Substitutions in a minibinder against a Bro-N domain-containing protein

The target is a Bro-N domain-containing protein, and the sequence used here may represent just one domain of it. The site is largely helical, with a hydrophobic patch bordered by charged and polar side chains.

Target sequence: MKKNIEKQHHQTFENLKQTNTDGMEFWFARDLQAVLDYSSWDKFKRVINKAIKSCANSGQRPENHFSQVVKMVSIGSGAEREIEDHQLSRYACYLIVQNADPSKPIIANGQTYFAIQTRRQELADDEVFQKLKEDEKRLFLRNELKEHNKQLVEAAQQAGVETTLDFAVFQNHGYKGLYGGLDAKGIHQRKKLKKSQKILDHMGSTELAANLFRATQTEEKLRRENTQGKAKANLTHYEVGAKVRQTIKELGGTMPEDLPSPQKGIGQLEREQKKLEEK

Starting binder, 91 residues: DDDDDDEGLTPEERAAKRRRRAGNREGLAQLAALAKQGPLTPEEIRLIKALFAPNGSYIIFFAVKYFFGSAKKVLQAAKKLMPYFLDDFDQ

The predicted pose of the binder on its target:
């Protein structure tokens, strides 16, 4: 029953959506006032003004989200009167709800509902982010993996992984979990790499992200559970890798060993990026 | 009126902060695309809000990279992984 009431309120909000001639969605503030259970336009206008300020403070242009308009309404006996209104973007509706009275149940539900779309708008998704090239994503992820591998090594040392051989075994358990039984040597052979080439330097951004997630989650789990014993540390690394792999399989994703292997190594990409930054 | 997040940061520190923000936007763009495909359940909204917690961002980032172009699968991956890795999320 509680979920049905929340679903009904969200459907009412979406039913108030208008579309202009360019296909852009918008809402009238007077309609939103009624849905949000505000009886006073003056009180609701204070919420709108707070939302406009929040929009500007987030680096967004308020004129793209709040458009003041005039609406004619009937007051009886054929008479009409002008009232003010606003055309609101979905992002504007989110900001209004965030600045509204949270003791109202409809406001609390609305704050949860708007989080995804409006956070994208609030963070000001720009063309640079959408145009990040694969090589730039690889460099970013490889650097993150390098740093988190240091932290993973530290957590493994605290759990009892000590010798160079111990660390090789520990790392291979993670790979075997994630790569369906392949260790570093098997991955190297599958990528057809030369002896001087390293597997982490020949991963695309998708494969690097999987390994970064494996490394960060293994480190966190070892520390959180205060794992003691290198055999337990090895098993933990394997289990984290295997859980990630099983999730990829269940959702129909491409297994890590089947992802493309870039020919350019990370070192080559770093040199090329450094030359561009020096111009 | 008083935005001093960058106060005391060197130009290099500001650049690193901007790069980190840019790196996270791909994940948010995928989640925003999910929101445009129709209403989300309250559970889905709660999961997405939780993914901005420190450990949750890596789940989103991994899921986005693996399931790019399939926003529903991003949320399904988050749902499957959050109980295993984020104990506080289950509570």
């Amino acid at each position: 029953m509680k979920k049905n009431i929340e679903k009904q309120h969200h459907q009412t909000f979406e039913n108030l959506k208008q579309t202009n001639t360019d296909g852009m969605e918008f809402w009238f503030a007077r309609d939103l006032q009624a849905v949000l259970d505000y009886s006073s336009w003056d009180k609701f206008k204070r919420v709108i003004n707070k939302a406009i300020k929040s929009c500007a403070n987030s680096g967004q242009r308020p004129e793209n989200h709040f458009s003041q308009v005039v609406k004619m309404v009937s007051i009886g006996s054929g008479a009409e009167r002008e009232i003010e209104d606003h055309q609101l973007s979905r992002y504007a509706c989110y900001l209004i709800v965030q600045n509204a009275d949270p003791s109202k149940p409809i406001i609390a539900n609305g704050q949860t509902y708007f989080a995804i779309q409006t956070r994208r708008q609030e963070l000001a998704d720009d063309e640079v982010f959408q145009k990040l090239k694969e090589d730039e994503k690889r460099l970013f992820l490889r650097n993150e993996l390098k740093e988190h591998n240091k932290q993973l090594v530290e957590a493994a040392q605290q759990a009892g992984v000590e010798t160079t051989l111990d660390f090789a075994v520990f790392q291979n358990h993670g790979y075997k979990g994630l790569y369906g039984g392949l260790d570093a040597k098997g991955i190297h052979q599958r990528k057809k790499l030369k002896k001087s080439q390293k597997i982490l330097d020949h991963m695309g951004s998708t494969e690097l992200a999987a390994n970064l997630f494996r490394a960060t989650q293994t480190e966190e789990k070892l520390r959180r559970e205060n794992t003691q014993g290198k055999a337990k540390a090895n098993l933990t690394h394997y289990e984290v890798g295997a859980k990630v792999r099983q999730t990829i399989k269940e959702l129909g994703g491409t297994m890590p060993e089947d992802l493309p292997s870039p020919q350019k190594g990370i070192g080559q990409l770093e040199r090329e990026q450094k030359k561009l930054e020096e111009k | 009126d008083d935005d001093d997040d960058d106060e005391g940061l060197t130009p290099e520190e500001r650049a690193a902060k901007r790069r980190r923000r840019a790196g996270n936007r791909e994940g948010l763009a995928q989640l925003a695309a999910l929101a445009k495909q129709g209403p989300l359940t309250p559970e889905e909204i709660r999961l997405i809000k939780a993914l901005f917690a420190p450990n949750g961002s890596y789940i989103i980032f991994f899921a986005v990279k693996y399931f790019f172009g399939s926003a529903k699968k991003v949320l399904q991956a988050a749902k499957k992984l959050m109980p295993y890795f984020l104990d506080d999320f289950d509570q």

Every structure here is a model, and every gain or loss in binding is computed, with no measurement to confirm it.

At the start, the binder engages mainly through helices 3 and 4. Its I59, F62, Y66, L81 and F85 cover a target surface that includes A210, F213, V240, V244, T247 and I248, while its E26, K80 and D87 form salt bridges with target K137, E250 and R224, respectively. Each round modifies the baseline, meaning the best design so far. Substitutions always refer to the binder.

1. K80L gives a poorer predicted binder. In helix 4, the lysine lays its aliphatic stem against target T247 and L251 and pairs its charge with E250. Leucine could supply the hydrophobic contact but not the salt bridge, which may be the problem. The variant cannot be placed reliably on the target, and K80 stays.

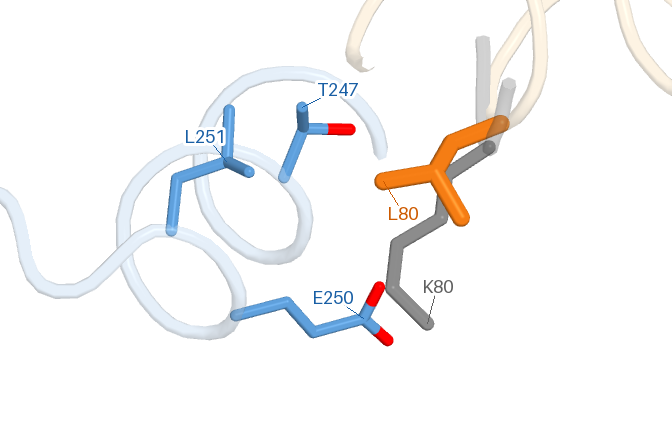
K80L beside target T247, E250 and L251, with the old side chain in gray, the new one in orange and target residues in blue. Dashes in these pictures mark polar contacts in a single prediction; the text counts only contacts that most of the models share.

2. With L81Y, the modelled interaction gets weaker. This helix 4 leucine rests against target F213 and T247, whereas the tyrosine variant has no dependable bound pose. A larger, rigid ring tipped with a hydroxyl probably fits the space less well, and the baseline keeps leucine.

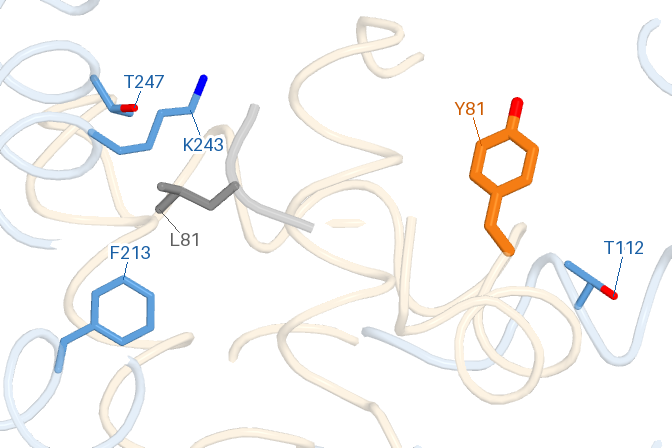
L81Y overlaid on the earlier pose, near target F213, K243 and T247.

3. L31I+Y66M+Q76F is inferior by the computed score and is dropped. Binder L31, in helix 1, only brushes target I116, and Q76, in helix 4, lies against L251. Y66, in helix 3, contacts target T206, A210, I248 and L259 and hydrogen-bonds to the backbone of T254. Methionine gives up both ring and hydroxyl, making it the natural suspect, but the variant's placement is uncertain and the substitutions are not separated.

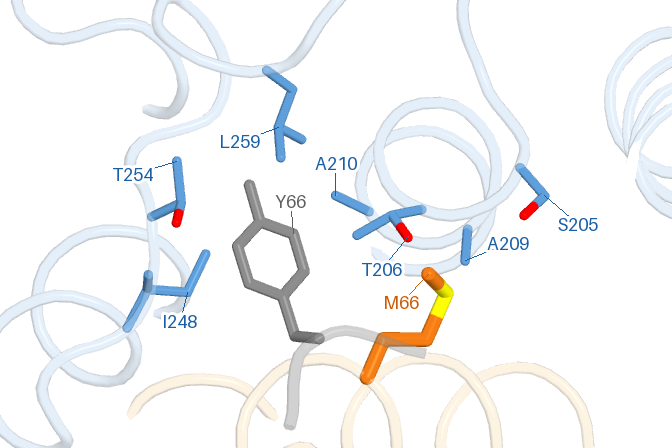
Y66M overlaid on the earlier pose, among target T206, A210, I248, T254 and L259.

4. F61Y+K65S+L81V makes a poorer predicted binder, so the baseline stands. In helix 3, F61 contacts target F140 and L141, while K65 lies along S205 and A209 and hydrogen-bonds to S205 and T206, though it sits close to the like charge of K137. The substitutions add a hydroxyl beside hydrophobic residues and shorten both residue 65 and the contact to F213 at 81. Any of these could matter, and no trustworthy pose emerges to tell them apart.

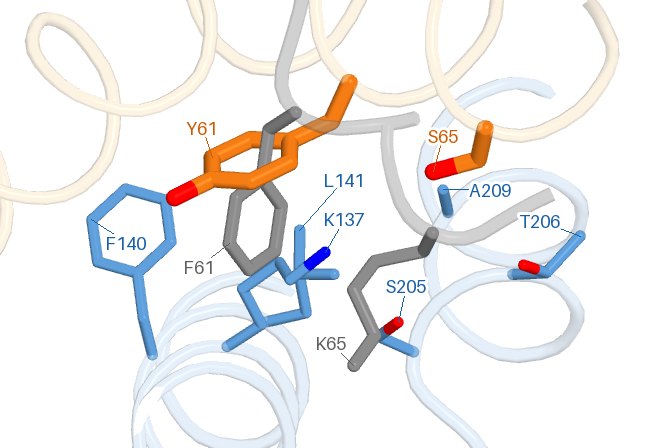
K65S and F61Y with target K137, F140, L141, S205, T206 and A209.

5. Y58R makes the modelled interaction much stronger and becomes the baseline. The helix 3 tyrosine hydrogen-bonds to target H148 and covers L212, F213 and T216. Arginine keeps the T216 contact and reaches E220 to form a salt bridge. The pose also shifts, bringing binder L40, P54 and F67 against target A115, G59 and I248, respectively. The gain may therefore reflect the new seating as well as the charge pair.

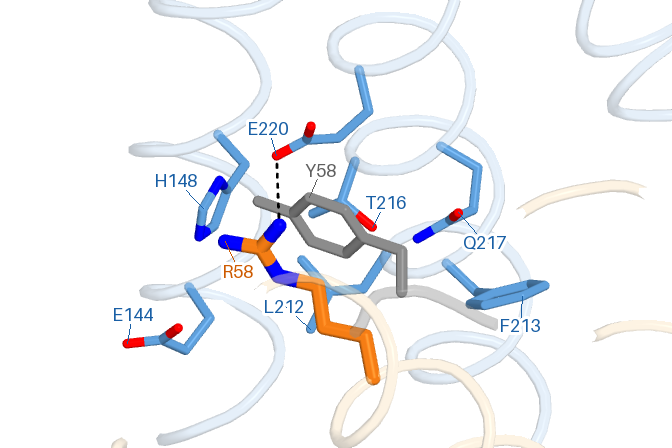
Y58R with target H148, L212, F213, T216 and E220.

6. F61N yields a far poorer predicted binder and is set aside. In the current pose, the phenylalanine sits against target F129 and L141. A small polar amide cannot cover these hydrophobic side chains in the same way, and the variant finds no convincing pose. This arrangement of the complex appears to rely on the ring.

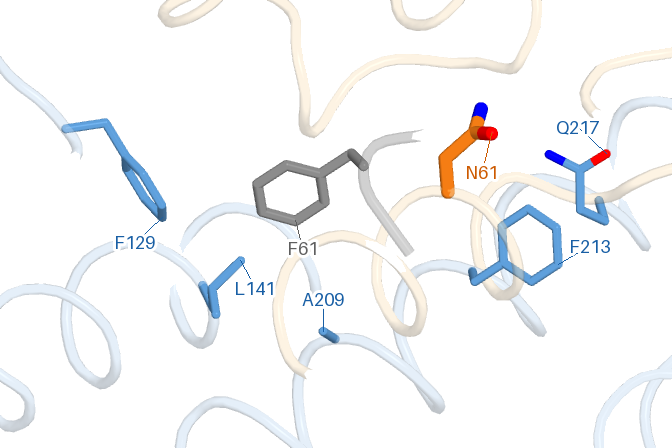
F61N overlaid on the earlier pose, near target F129 and L141.

7. K65R+F68H+Y84F is superior by the computed score, and all three are carried forward. R65 keeps the contact with target A209, loses those with S205 and now lies against K137, despite their like charges. Binder loop residue 68 has no consistent partner before or after, and F84, in helix 4, rests on target K243 just as tyrosine does. The pose shifts again, releasing binder L40, F52 and P54 from target A115, Y91 and G59. These contacts do not readily explain the gain.

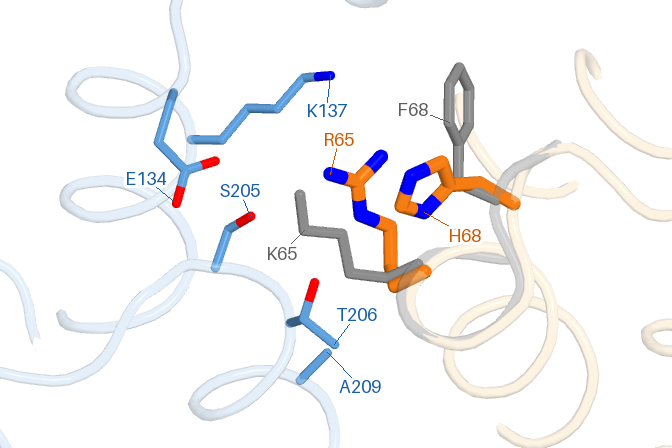
K65R and F68H with target K137, S205, T206 and A209.

8. L40N leaves the modelled interaction essentially unchanged. Neither side chain at this binder loop position holds a lasting contact with the target, which may explain the indifference, although the model does adopt a different pose. The baseline retains L40.

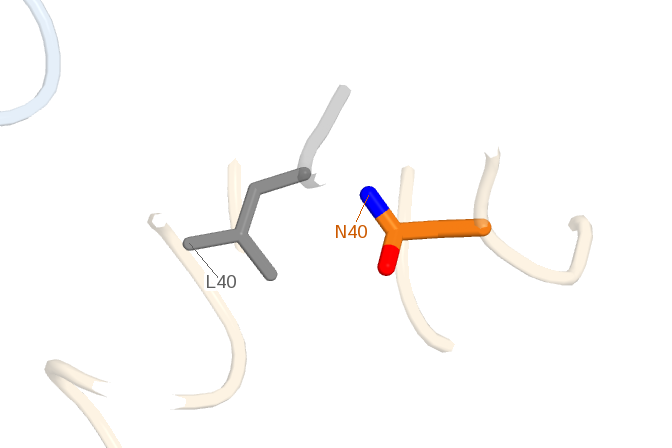
L40N with the old binder overlaid on the new pose and no target residue close enough to draw.

9. L47A+F52L+F61N produces a far better predicted binder and takes over as the baseline. Residue 47, in helix 2, has no regular target partner in either form. Loop residue 52 loses its contact with target R119, and residue 61 leaves L141 and only grazes D126. These local changes do not account for the gain, but the binder takes a different pose. In it, helix 2 meets the target's acidic D125, D126 and E127, and binder R65 lies against F129 and L141. F61N, costly on its own in round 6, is thus compatible with this background and pose, though no single substitution can be credited.

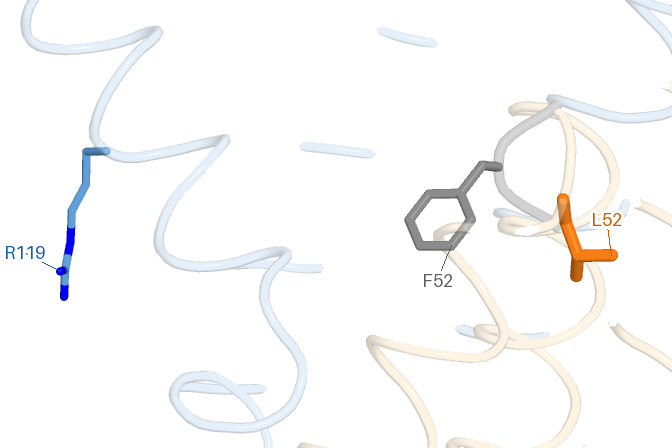
F52L beside target R119.

10. Under R58K+L81Q+D87M, the modelled interaction gets much weaker, and the set is discarded. By now binder R58 only skims target H148, F213, T216 and Q217, so lysine seems a mild change. Glutamine, however, puts a polar group where L81 meets target F213 and T247, and methionine removes the salt bridge from binder loop residue D87 to R224. Either could contribute, but there is no reliable pose to inspect.

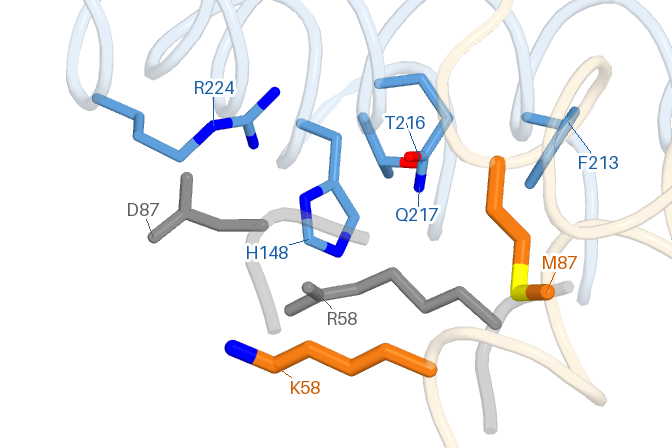
R58K and D87M overlaid on the earlier pose, with target H148, F213, T216, Q217 and R224.

11. F85R is far inferior by the computed score, so F85 remains. Its ring, in helix 4, nestles among target F213, Q217, V240 and K243, whereas arginine makes only a glancing contact with R224. Binder L81 picks up a contact with K243, but binder R46 loses its salt bridge to D125. The likely cost is an emptied hydrophobic site, along with a positive charge introduced near basic target residues.

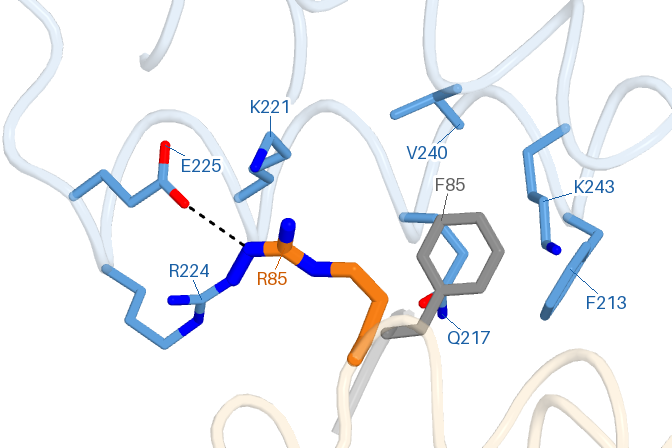
F85R with target F213, Q217, R224, V240 and K243.

12. K49R+F67I+L81Y is a much poorer predicted binder and goes no further. Binder K49, in helix 2, pairs with target D126, which arginine could in principle also do. Isoleucine replaces a helix 3 ring that covers target I248 and L251, and tyrosine again displaces the leucine beside F213 and T247. The model cannot settle on a pose. L81Y is suspect after round 2, but the others may share the blame.

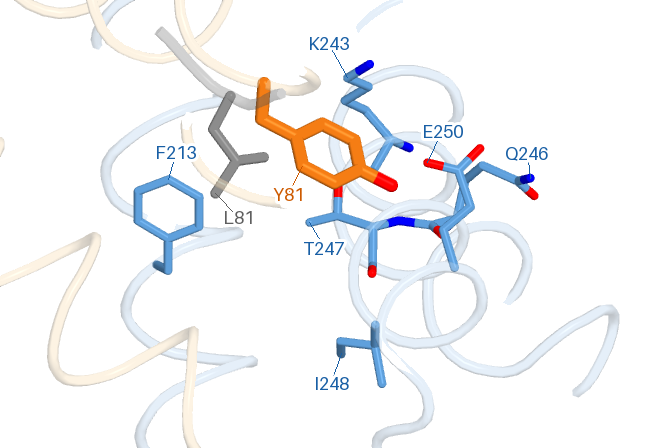
L81Y overlaid on the earlier pose, near target F213, K243 and T247.

13. L81Q alone makes the modelled interaction much weaker and is not kept. No credible pose remains once the leucine against target F213 and T247 becomes an amide, so this substitution could suffice to explain round 10. Taken with the tyrosine result, and less directly the valine one, it suggests that the position needs both leucine's shape and its nonpolar character.

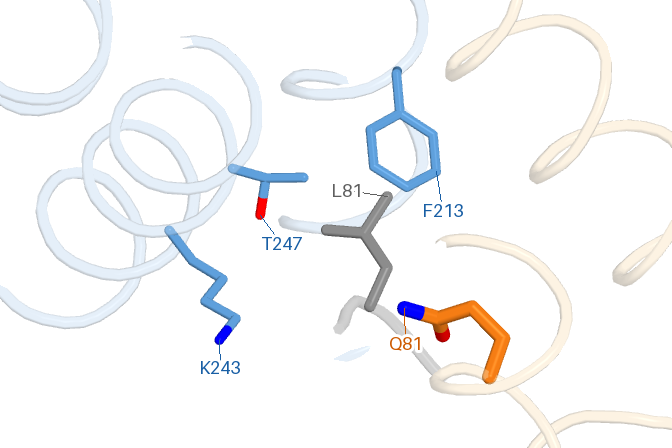
L81Q overlaid on the earlier pose, beside target F213, K243 and T247.

14. P42E+K49R+F62Y comes out far inferior by the computed score, leaving the baseline as it is. Residue 42, in helix 2, moves from target D126 and E127 to Q130, while R49 preserves the D126 salt bridge and adds a backbone hydrogen bond with R119. Residue 62 leaves its seat among target A210, F213, V244 and I248 to lie on L212, F213 and T216. As the pose shifts, binder N55 and L81 gain contacts with target E220 and K243, but binder I45, R46 and K73 lose theirs with D126, D125 and L251. Plausibly the hydroxyl is unwelcome in the hydrophobic seat, or the glutamate beside the acidic patch, or both.

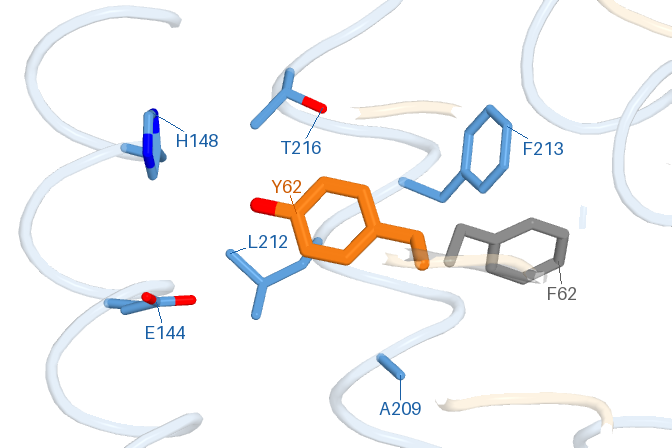
F62Y with the old binder overlaid on the new pose, near target A209, L212, F213 and T216.

15. R19H+F62R+H68N results in a far poorer predicted binder and is not adopted. Binder R19, in helix 1, has no persistent target contact, whereas H68 now hydrogen-bonds to target T206. F62R would put a charge among target A210, F213, V244 and I248. That is the likeliest reason the pose becomes uncertain, in keeping with round 14, although neither round isolates position 62.

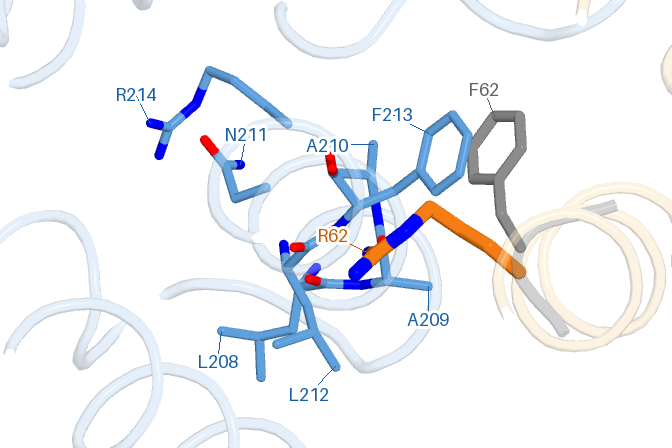
F62R overlaid on the earlier pose, near target A209, A210, L212 and F213.

16. With R58Q, the modelled interaction is about as strong as before, and R58 is retained. Glutamine trades arginine's light contacts for packing against target F213, while binder R20, P54 and N55 gain contacts with target T21, G23 and E220. The E220 salt bridge of round 5 is already absent from the baseline, which may be why the charge is dispensable here.

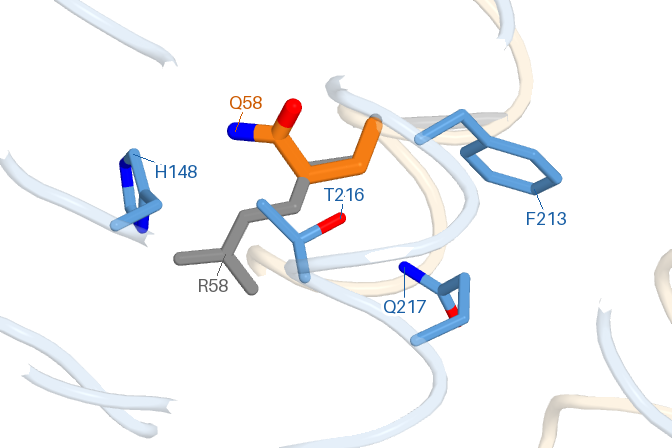
R58Q with target H148, F213, T216 and Q217.

The best design is the one from round 9, carrying L47A+F52L+Y58R+F61N+K65R+F68H+Y84F relative to the start. It is a far better predicted binder than the starting design, and its interface is modelled with confidence.

Final sequence: DDDDDDEGLTPEERAAKRRRRAGNREGLAQLAALAKQGPLTPEEIRAIKALLAPNGSRIINFAVRYFHGSAKKVLQAAKKLMPFFLDDFDQ

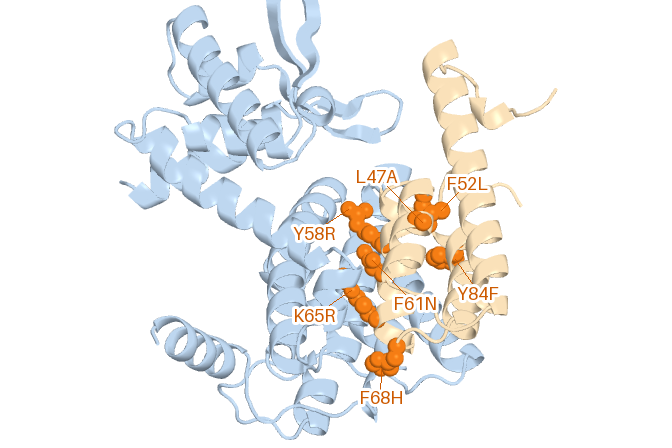
The whole final complex, with the target in pale blue, the binder in pale orange and side chains that differ from the start as orange spheres.

The predictions favor a binder that covers target F213 and its neighbours with well-fitted nonpolar side chains. Leucine at binder position 81 and phenylalanine at 85 have the most direct support. Phenylalanines at 62 and 67 and tyrosine at 66, with its hydrogen bond to the target backbone, extend the cover toward I248 and L251, though these are changed only in combinations. Binder I59 completes the contact with F213.

Around that core, the models favor complementary charge: binder K80 against target E250, D87 against R224, and R46 and K49 against the acidic stretch from D125 to E127. Position 58 accepts arginine or glutamine in the final pose, position 40 appears permissive, and the need for a ring at 61 depends on the background and pose. The changes to avoid are polar or charged groups at 81, 85 and probably 62, a bulky ring at 81, and a purely hydrophobic replacement for the lysine at 80.